Designing a Small Helical Binder for a GatB/YqeY Domain Protein

Let me open with the chemical problem. Our target is a GatB/YqeY domain-containing protein from the Terrabacteria group, and the site we're after is mostly helical. It offers greasy surface, chiefly Ile11, Met14 and Phe29, but lysines sit all around it: Lys15, Lys19 and Lys33. His17, His22 and Asn10 add polar groups. So a binder has to cover oil and answer positive charge, often with neighboring side chains. A word of caution: the poses and the binding effects I describe are a structure prediction model's presumably reasonable guesses, and nobody has measured them.

Target sequence: MIFDDLQKANIQTMKDHDKVAHEIISLVFGKCKNEAIDKGYADRKLPDSEALRIIQKTIKELEEEKIAFEKASRAEKVEVLKTQMDLLSKYLPKQLSEDEIRAIIQSLEDKKIPSVMKYFKANYQGQVDNALVSKIAKEFN

We start from a 66-residue minibinder that lays two helices on this site. On helix 1, Asp4, Asp12 and Glu16 form salt bridges with target lysines, while Leu8 and Leu9 cover Ile11. On helix 2, Asp35 and Trp36 reach the stretch from Met14 to His22. Each design below changes three residues of the current lead.

Starting binder sequence: GRYDEMELLREDYNEEAKEKGAKEAVKEIREIFKDWGFYDDAEEMKKGLLQLFEDNEAIQKALEEW

The two are predicted to dock like this:
């Protein structure tokens, strides 16, 4: 489980004295713990699909911060954020390219946008940007 | 939180002491607690670690020799 891997990384980054890695791992793991409690899961662990959603949202937030620090010419902050984004992306399944998304849509019998979005949500959750899938799906409609 | 991390470190270092010995485990966890600022005072840290590992005789003995 990604939840268990995050818990192990939270401790390992402390044992490694890795402040940059620990900062982002502890934040994400804390969000996962709080979500598991809020959802009332019996084992207090977050399923992989929900952990992936939190990781992806966090990567997007880090990217927004990175852009702001680039505009402010804060190169040291930019490098920290790049390191943190790279670390979190290792938890993601392989991301689909535009060409892979196009090939998958081409293979579907029903290429209508609602059906395409439903298919990718069911089969490739966490591997695609929904806005990108929608954009490419329009090529077939 | 801070207490969750201390509990996970306790569990981890109870196992580490079995593999590498209590003296090496205490050396490592002392440096972790110092670096992460769990205690500001070496005396308070020793007391805190003695309490955290109250059920581990080998770690207790190594901490007392510290």
């Amino acid at each position: 489980m990604i939840f268990d891997d995050l818990q192990k990384a939270n401790i390992q980054t402390m044992k490694d004295h890795d402040k940059v890695a620990h900062e982002i791992i502890s934040l994400v793991f804390g969000k996962c713990k709080n979500e598991a409690i809020d959802k009332g899961y019996a084992d207090r662990k977050l399923p992989d699909s929900e952990a992936l959603r939190i990781i992806q949202k966090t990567i997007k937030e880090l990217e927004e911060e990175k852009i702001a620090f680039e505009k402010a010419s804060r190169a040291e902050k930019v490098e920290v954020l790049k390191t943190q984004m790279d670390l979190l992306s290792k938890y993601l399944p392989k991301q689909l390219s535009e060409d892979e998304i196009r090939a998958i849509i081409q293979s579907l019998e029903d290429k209508k946008i609602p059906s395409v979005m439903k298919y990718f949500k069911a089969n490739y959750q966490g591997q695609v940007d929904n806005a990108l899938v929608s954009k490419i799906a329009k090529e077939f409609n | 939180g801070r207490y969750d991390e201390m509990e996970l470190l306790r569990e981890d270092y109870n196992e580490e002491a079995k593999e590498k010995g209590a003296k090496e485990a205490v050396k490592e966890i002392r440096e972790i607690f110092k670096d992460w600022g769990f205690y500001d005072d070496a005396e308070e840290m020793k007391k805190g670690l003695l309490q955290l590992f109250e059920d581990n005789e080998a770690i207790q003995k190594a901490l007392e020799e510290w």

1. The first design makes three changes on helix 1: Leu8 to Ile, Tyr13 to Phe and Glu16 to Asp. Leu8 touches target Gln7 and Ile11, Tyr13 lies against Lys15, and Glu16 pairs with Lys15. The triple variant shows strongly reduced predicted binding, so the start remains the current lead. Ile8 and Asp16 keep their partners, while Phe13 nearly loses Lys15. That seems too small a loss to explain so large a drop.

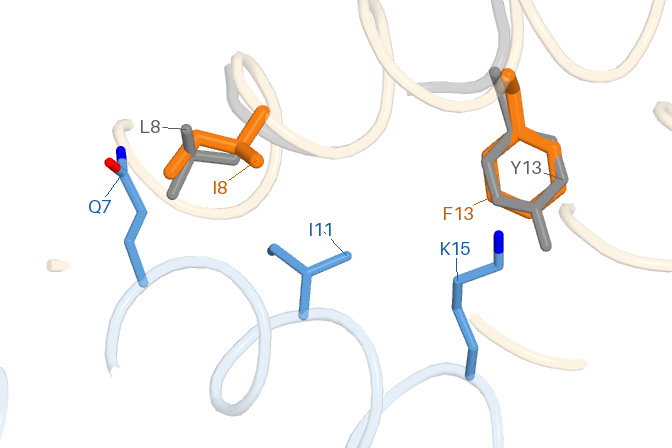
Leu8 to Ile and Tyr13 to Phe beside target residues Gln7, Ile11 and Lys15, with the old side chains gray, the new ones orange and the target's residues blue. The close-ups each come from a single predicted structure, whose polar contacts are dashed; the text goes by what most predictions agree on, which may be fewer bonds.

2. Next come Leu8 to Glu, Ile32 to Val and Trp36 to Tyr. Ile32 touches Lys15; Trp36 spans Met14, His17, Asp18, Lys19 and His22, and its side chain hydrogen-bonds to Met14's backbone. Here's my read on the trio: probably a loss in affinity, a plain one, and the lead stays put. Glu8 keeps only Ile11, and Val32 shifts to Met14 and His17. Tyr36 bonds to Thr13's backbone instead, but gives up His17 and Asp18; perhaps its smaller ring system covers too little.

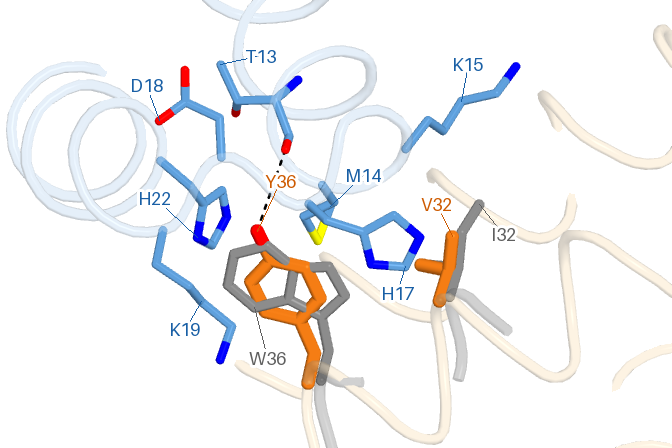
Trp36 to Tyr and Ile32 to Val, near target residues Met14, His17, Lys19 and His22.

3. Now Glu5 to Pro, Glu16 to Asp and Phe38 to Met. Glu5 rests on Met14 and hydrogen-bonds to His22, Glu16 pairs with Lys15, and Phe38, in the loop after helix 2, touches Met14. Tried together, binding to the target drops sharply, per model, and the lead is unchanged. The model can't settle on a pose, so there are no new contacts to read. Proline's side chain can't replace Glu5's hydrogen bond, which may be part of the trouble.

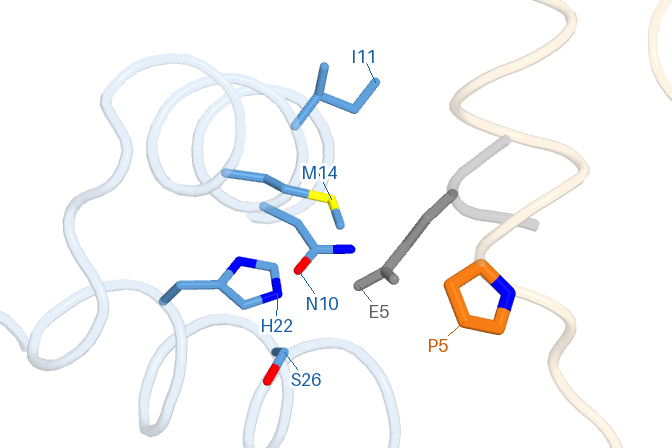
Glu5 to Pro, with target residues Met14 and His22 among those drawn.

4. This design revisits two positions: Leu8 to Glu, Tyr13 to Phe and Trp36 to Phe. The old residues cover Gln7 and Ile11, Lys15, and the Met14 to His22 stretch respectively. There is reason to expect that this set makes binding neither stronger nor weaker, and the lead is kept. Glu8 gains a salt bridge with Lys33 and a hydrogen bond to Asn10, and Phe13 still covers Lys15. Phe36 loses the backbone bond and Asp18 but holds Met14, His17, Lys19 and His22. Glu8's new polar contacts may offset what is lost.

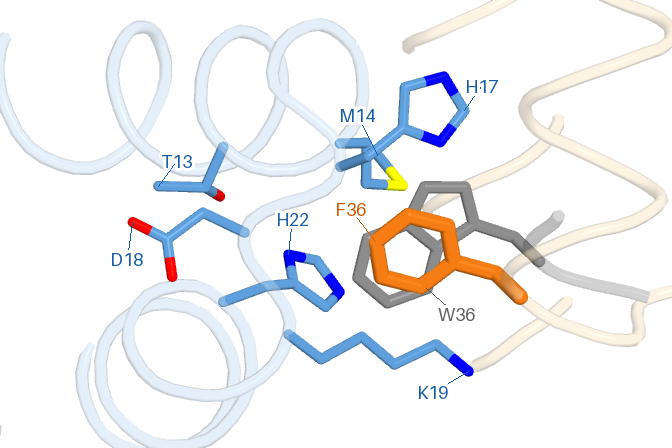
Trp36 to Phe, near target residues Met14, His17, Asp18, Lys19 and His22.

5. Three polar swaps follow: Glu5 to Asn, Asp12 to Glu and Asp35 to Gln. Glu5 serves Met14 and His22, Asp12 pairs with Lys15, and Asp35 bonds to His17 and forms a salt bridge with Lys19. The triple variant shows reduced predicted binding, and the lead holds. Asn5 trades His22 for Asn10, and Glu12 keeps its salt bridge. Gln35 touches only His17; being neutral, it can't answer Lys19's charge, a likely cost.

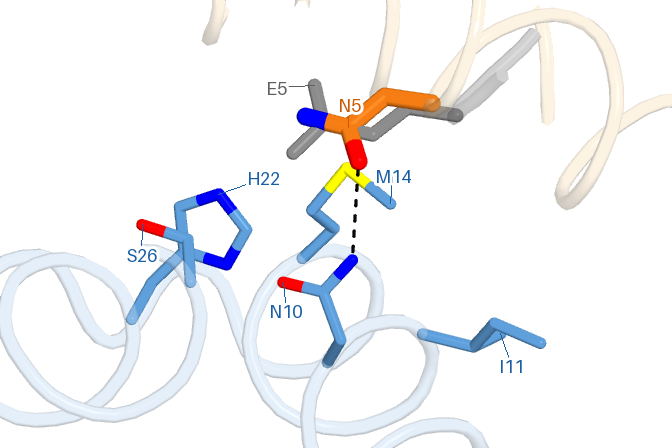
Glu5 to Asn, with target residues Asn10, Met14 and His22 among those drawn.

6. Here we have Gly1 to Gln, Asp35 to Tyr and Trp36 to Tyr. Gly1 hardly meets Lys33, whereas Asp35 and Trp36 are the two main contacts of helix 2. Here's my read on this set: probably a large loss in affinity, so we go back to the same lead. No reliable pose comes out. Tyr35, like Gln35 before it, lacks the negative charge that faces Lys19, which may well contribute.

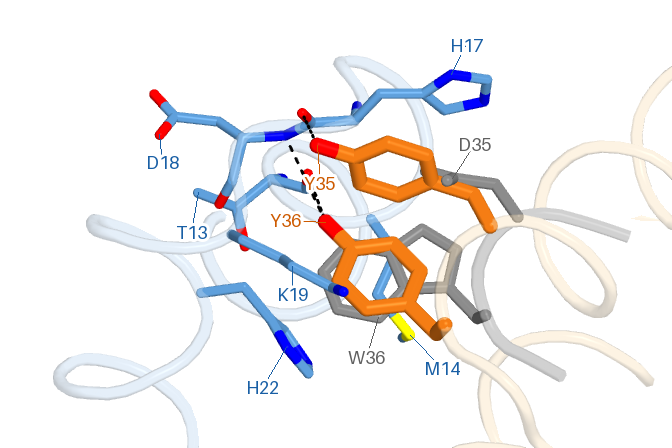
Trp36 to Tyr and Asp35 to Tyr, near target residues Met14, His17, Lys19 and His22.

7. Back on helix 1, we take Glu5 to Phe, Leu8 to Val and Glu16 to Ala. The originals hold Met14 and His22, Gln7 and Ile11, and Lys15. Tried as a set, binding to the target falls a long way, per model, and the lead survives. The predicted complex is too uncertain to read contacts from. Two acids have gone from a binder that faces lysines, and that lost charge is a reasonable suspect.

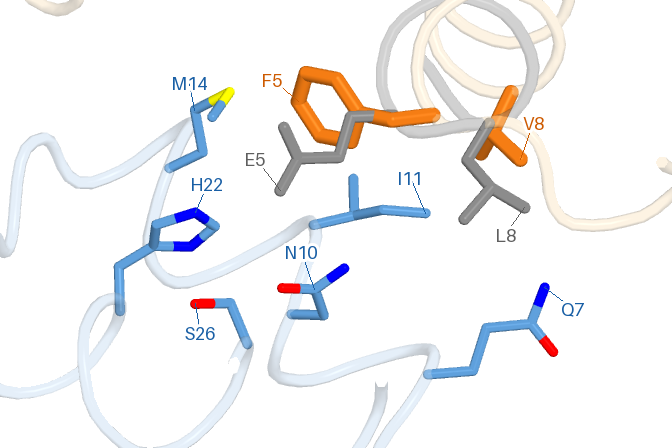
Glu5 to Phe and Leu8 to Val, with target residues Gln7, Ile11, Met14 and His22 among those drawn.

8. Now Asp4 to Met, Ile32 to Val and Trp36 to Phe. Asp4 has a salt bridge with Lys33, Ile32 touches Lys15, and Trp36 covers its broad patch. There is reason to expect that this combination makes binding stronger, and all three changes carry forward into a new current lead. Met4 now lies on Phe29 and Lys33, Val32 reaches Met14, Lys15 and His17, and Phe36 keeps four of Trp36's five neighbors. Perhaps the greasy Met4 suits Phe29 better than a charge does, though no variant tests it alone.

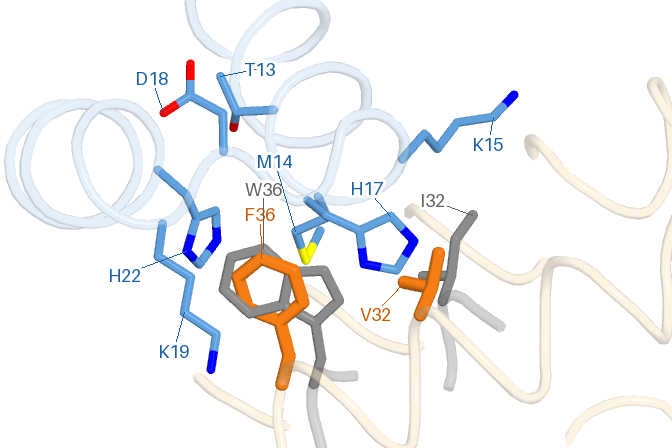
Trp36 to Phe and Ile32 to Val, near target residues Met14, Lys15, His17, Lys19 and His22.

9. From this lead we try Met4 to Phe, Asp12 to Phe and Phe36 to Leu. Met4 covers Phe29 and Lys33, Asp12 pairs with Lys15, and Phe36 sits among Met14, His17, Lys19 and His22. The variant shows far weaker predicted binding, and the lead stays. The binder moves to another surface: Phe4 meets Ser134 and Lys135, Phe12 meets Lys112 and Pro114, and Leu36 meets Met117, Lys118 and Lys121. Losing Asp12's charge may loosen its hold on the intended site.

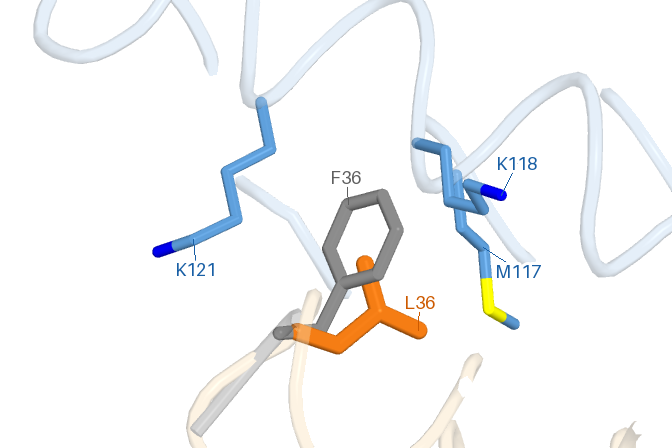
Phe36 to Leu, with the old binder laid onto the new pose, near target residues Met117, Lys118 and Lys121.

10. This one works mostly at the edges: Met6 to Glu, Tyr13 to Met and Glu31 to Arg. Met6 has no lasting target contact, Tyr13 covers Lys15, and Glu31 only grazes His17. Here's my read on the set: probably a big loss in affinity, with the lead retained. The model commits to no pose. Arg31 adds positive charge opposite a lysine-rich surface, which could hurt even without a direct contact.

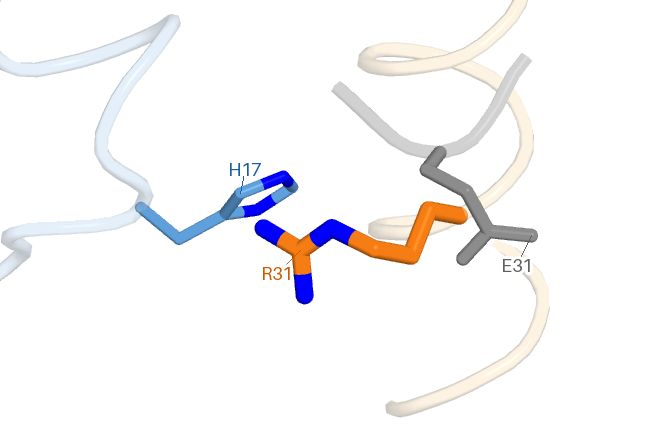
Glu31 to Arg, with the variant laid onto the earlier design's pose, near target residue His17.

11. Next, Leu8 to Tyr, Leu9 to Phe and Glu16 to Pro. Leu8 covers Gln7 and Ile11, Leu9 covers Met14, and Glu16 pairs with Lys15. Tried together, binding drops heavily, per model, and the lead stands. Yet the new rings touch more: Tyr8 adds Phe29 and a hydrogen bond to Lys33, and Phe9 spans Ile11, Met14 and Lys15. Meanwhile Met4 and Glu5 lose their neighbors, and Pro16 holds nothing. Proline inside a helix tends to disrupt it, a plausible cause.

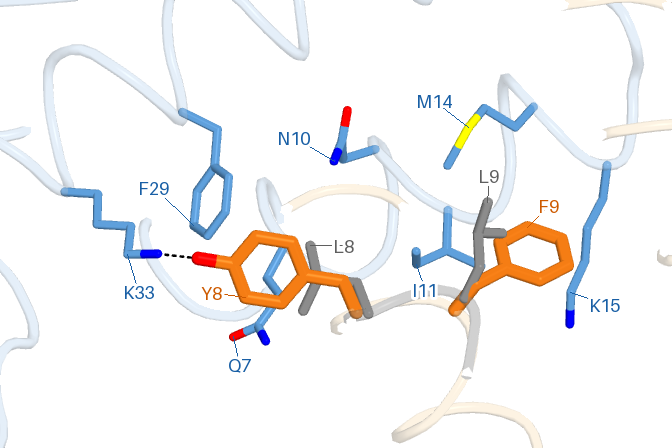
Leu8 to Tyr and Leu9 to Phe, with target residues Ile11, Met14, Phe29 and Lys33 among those drawn.

12. Now Leu9 to Tyr, Glu31 to Asp and Phe36 to Met. Leu9 sits on Met14, Glu31 grazes His17, and Phe36 fills its patch from Met14 to His22. There is reason to expect that this trio makes binding much weaker, so the lead is untouched. No dependable pose emerges. Met36 is greasy but not aromatic, and the missing ring may matter beside two histidines.

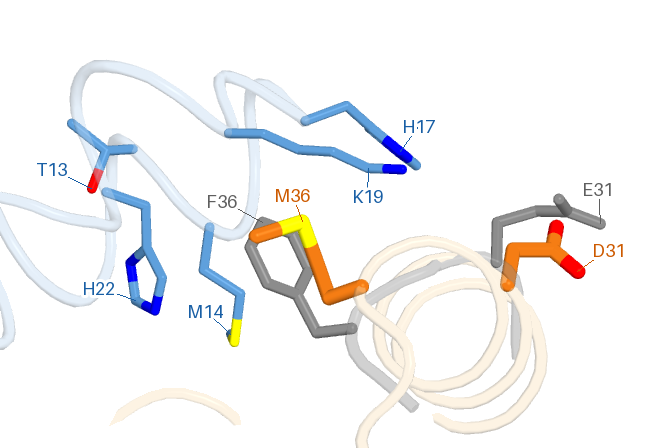
Phe36 to Met and Glu31 to Asp, near target residues Met14, His17, Lys19 and His22.

13. Three trims: Glu5 to Gly, Leu8 to Ile and Phe36 to Leu. The old residues hold Met14 and His22, Gln7 and Ile11, and the Phe36 patch. The variant shows a severe predicted loss of binding, and the lead remains. Again the pose is unresolved. Gly5 has no side chain to reach His22 or cover Met14, which probably doesn't help.

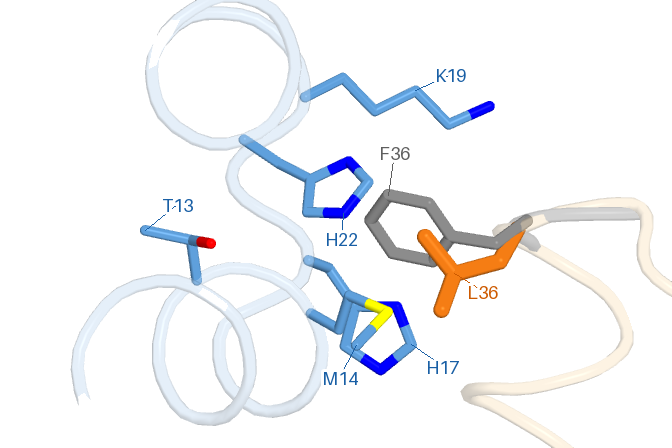
Phe36 to Leu, with the variant laid onto the earlier design's pose, near target residues Met14, His17, Lys19 and His22.

14. Here are Met4 to Ser, Asp35 to Met and Phe36 back to Trp. Met4 covers Phe29 and Lys33, Asp35 serves His17 and Lys19, and Phe36 holds its four neighbors. Here's my read: probably a plain loss in affinity, and the lead is kept. Trp36 recovers Asp18 and the bond to Met14's backbone, while Ser4 hydrogen-bonds to Lys33 but leaves Phe29. Met35 still touches His17 and Lys19, but without charge, and that may be the cost.

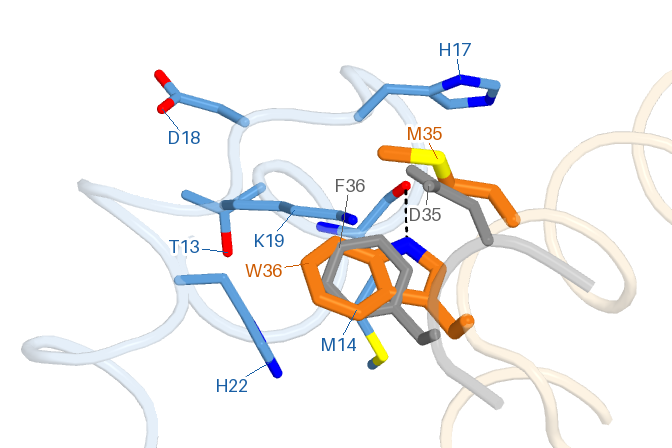
Phe36 to Trp and Asp35 to Met, near target residues Met14, His17, Asp18, Lys19 and His22.

15. Staying on helix 2 and its loop: Asp35 to Phe, Phe36 to Asn and Phe38 to Val. Asp35 binds His17 and Lys19, Phe36 covers Met14 and its neighbors, and Phe38 touches Met14. Tried as a group, binding falls steeply, per model, and we keep the lead. The model offers no trustworthy pose. Asn36 is small and polar where a large greasy ring had been, a likely part of the loss.

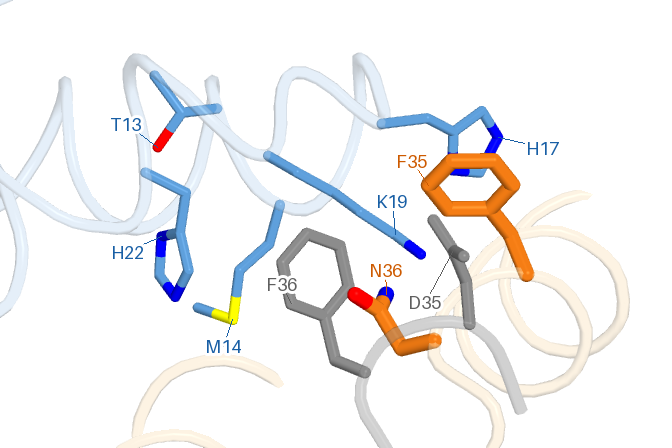
Phe36 to Asn and Asp35 to Phe, near target residues Met14, His17, Lys19 and His22.

16. Now Leu8 to Gln, Phe36 to Leu and Phe38 to Ile. These three cover Gln7 and Ile11, the Met14 to His22 patch, and Met14 again. There is reason to expect that the set makes binding much weaker, and the lead doesn't move. With no firm pose, the contacts can't divide the blame among the three changes.

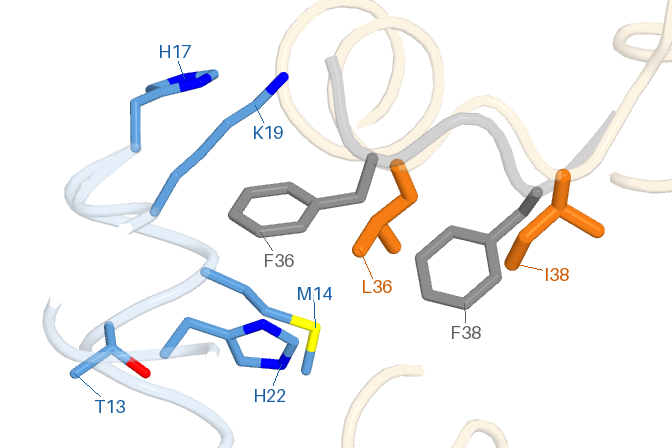
Phe36 to Leu and Phe38 to Ile, with the variant laid onto the earlier design's pose, near target residues Met14, His17, Lys19 and His22.

17. This design takes Glu5 to Asp, Glu15 to Lys and Glu31 to Asp. Glu5 touches Met14 and bonds to His22, Glu15 has no steady target contact, and Glu31 grazes His17. The variant shows improved predicted binding, and all three changes join the new current lead. Asp5 keeps Met14 and His22 and adds a hydrogen bond to Asn10. Positions 15 and 31 look much as before. Asp5 keeps the acid's charge and gains a polar partner, which may help, but the changes came together.

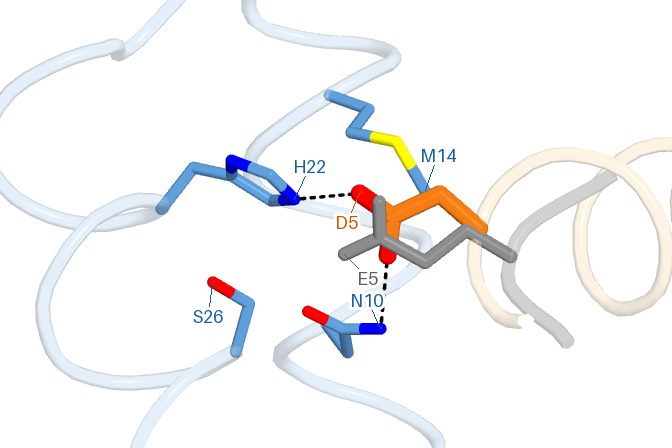
Glu5 to Asp, near target residues Asn10, Met14 and His22.

18. Last, Leu9 to Ile, Phe36 to Met and Phe38 to His. Leu9 sits on Met14, Phe36 fills its patch, and Phe38 now hardly meets Met14. Here's my read: probably a large loss in affinity, and the lead stays. The binder takes a different pose, in which none of the three new residues holds the target steadily. Losing the ring at 36 again looks like a fair suspect.

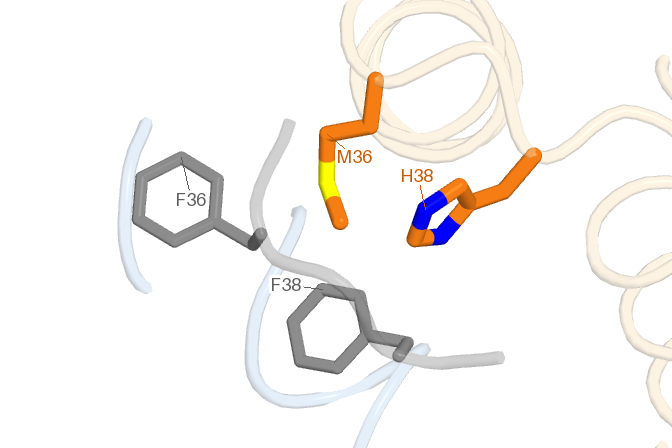
Phe36 to Met and Phe38 to His, with the old binder laid onto the new pose and no target residue close enough to be drawn.

So the best design overall is the one from paragraph 17. It differs from the start by Asp4 to Met, Glu5 to Asp, Glu15 to Lys, Glu31 to Asp, Ile32 to Val and Trp36 to Phe, and its predicted interface is confident.

Best binder sequence: GRYMDMELLREDYNKEAKEKGAKEAVKEIRDVFKDFGFYDDAEEMKKGLLQLFEDNEAIQKALEEW

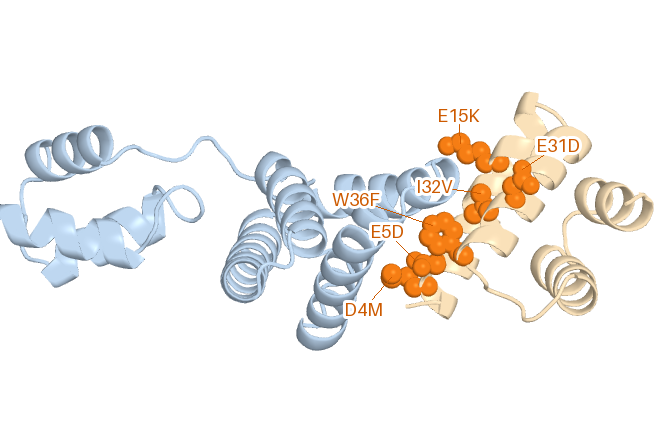
The whole final complex, with the target pale blue, the binder pale orange and the side chains that differ from the start shown as orange spheres.

What does this target want from a binder? The predictions favor grease in the middle and acids facing the lysines. On helix 1, Leu8 and Leu9 cover Gln7, Asn10, Ile11 and Met14; no replacement at either beat the lead, though Glu8 once broke even. Position 4 seems to suit a flexible greasy chain near Phe29, and position 5 a short acid that reaches Asn10 and His22. Asp12 and Glu16 should stay acidic to face Lys15, and even swapping one acid for the other appeared only in losing sets.

On helix 2, keep Asp35 for His17 and Lys19: all four neutral replacements came in weaker designs. Position 36 wants a large aromatic side chain, with Phe in the best designs; Leu, Met and Asn appeared only in large losses. Val32 is a good fit beside it. Be wary of proline in helix 1, of positive charge near His17, and of replacing Phe38, whose substitutes all came in poor company. Since changes arrived in threes, treat these as leanings to test one at a time.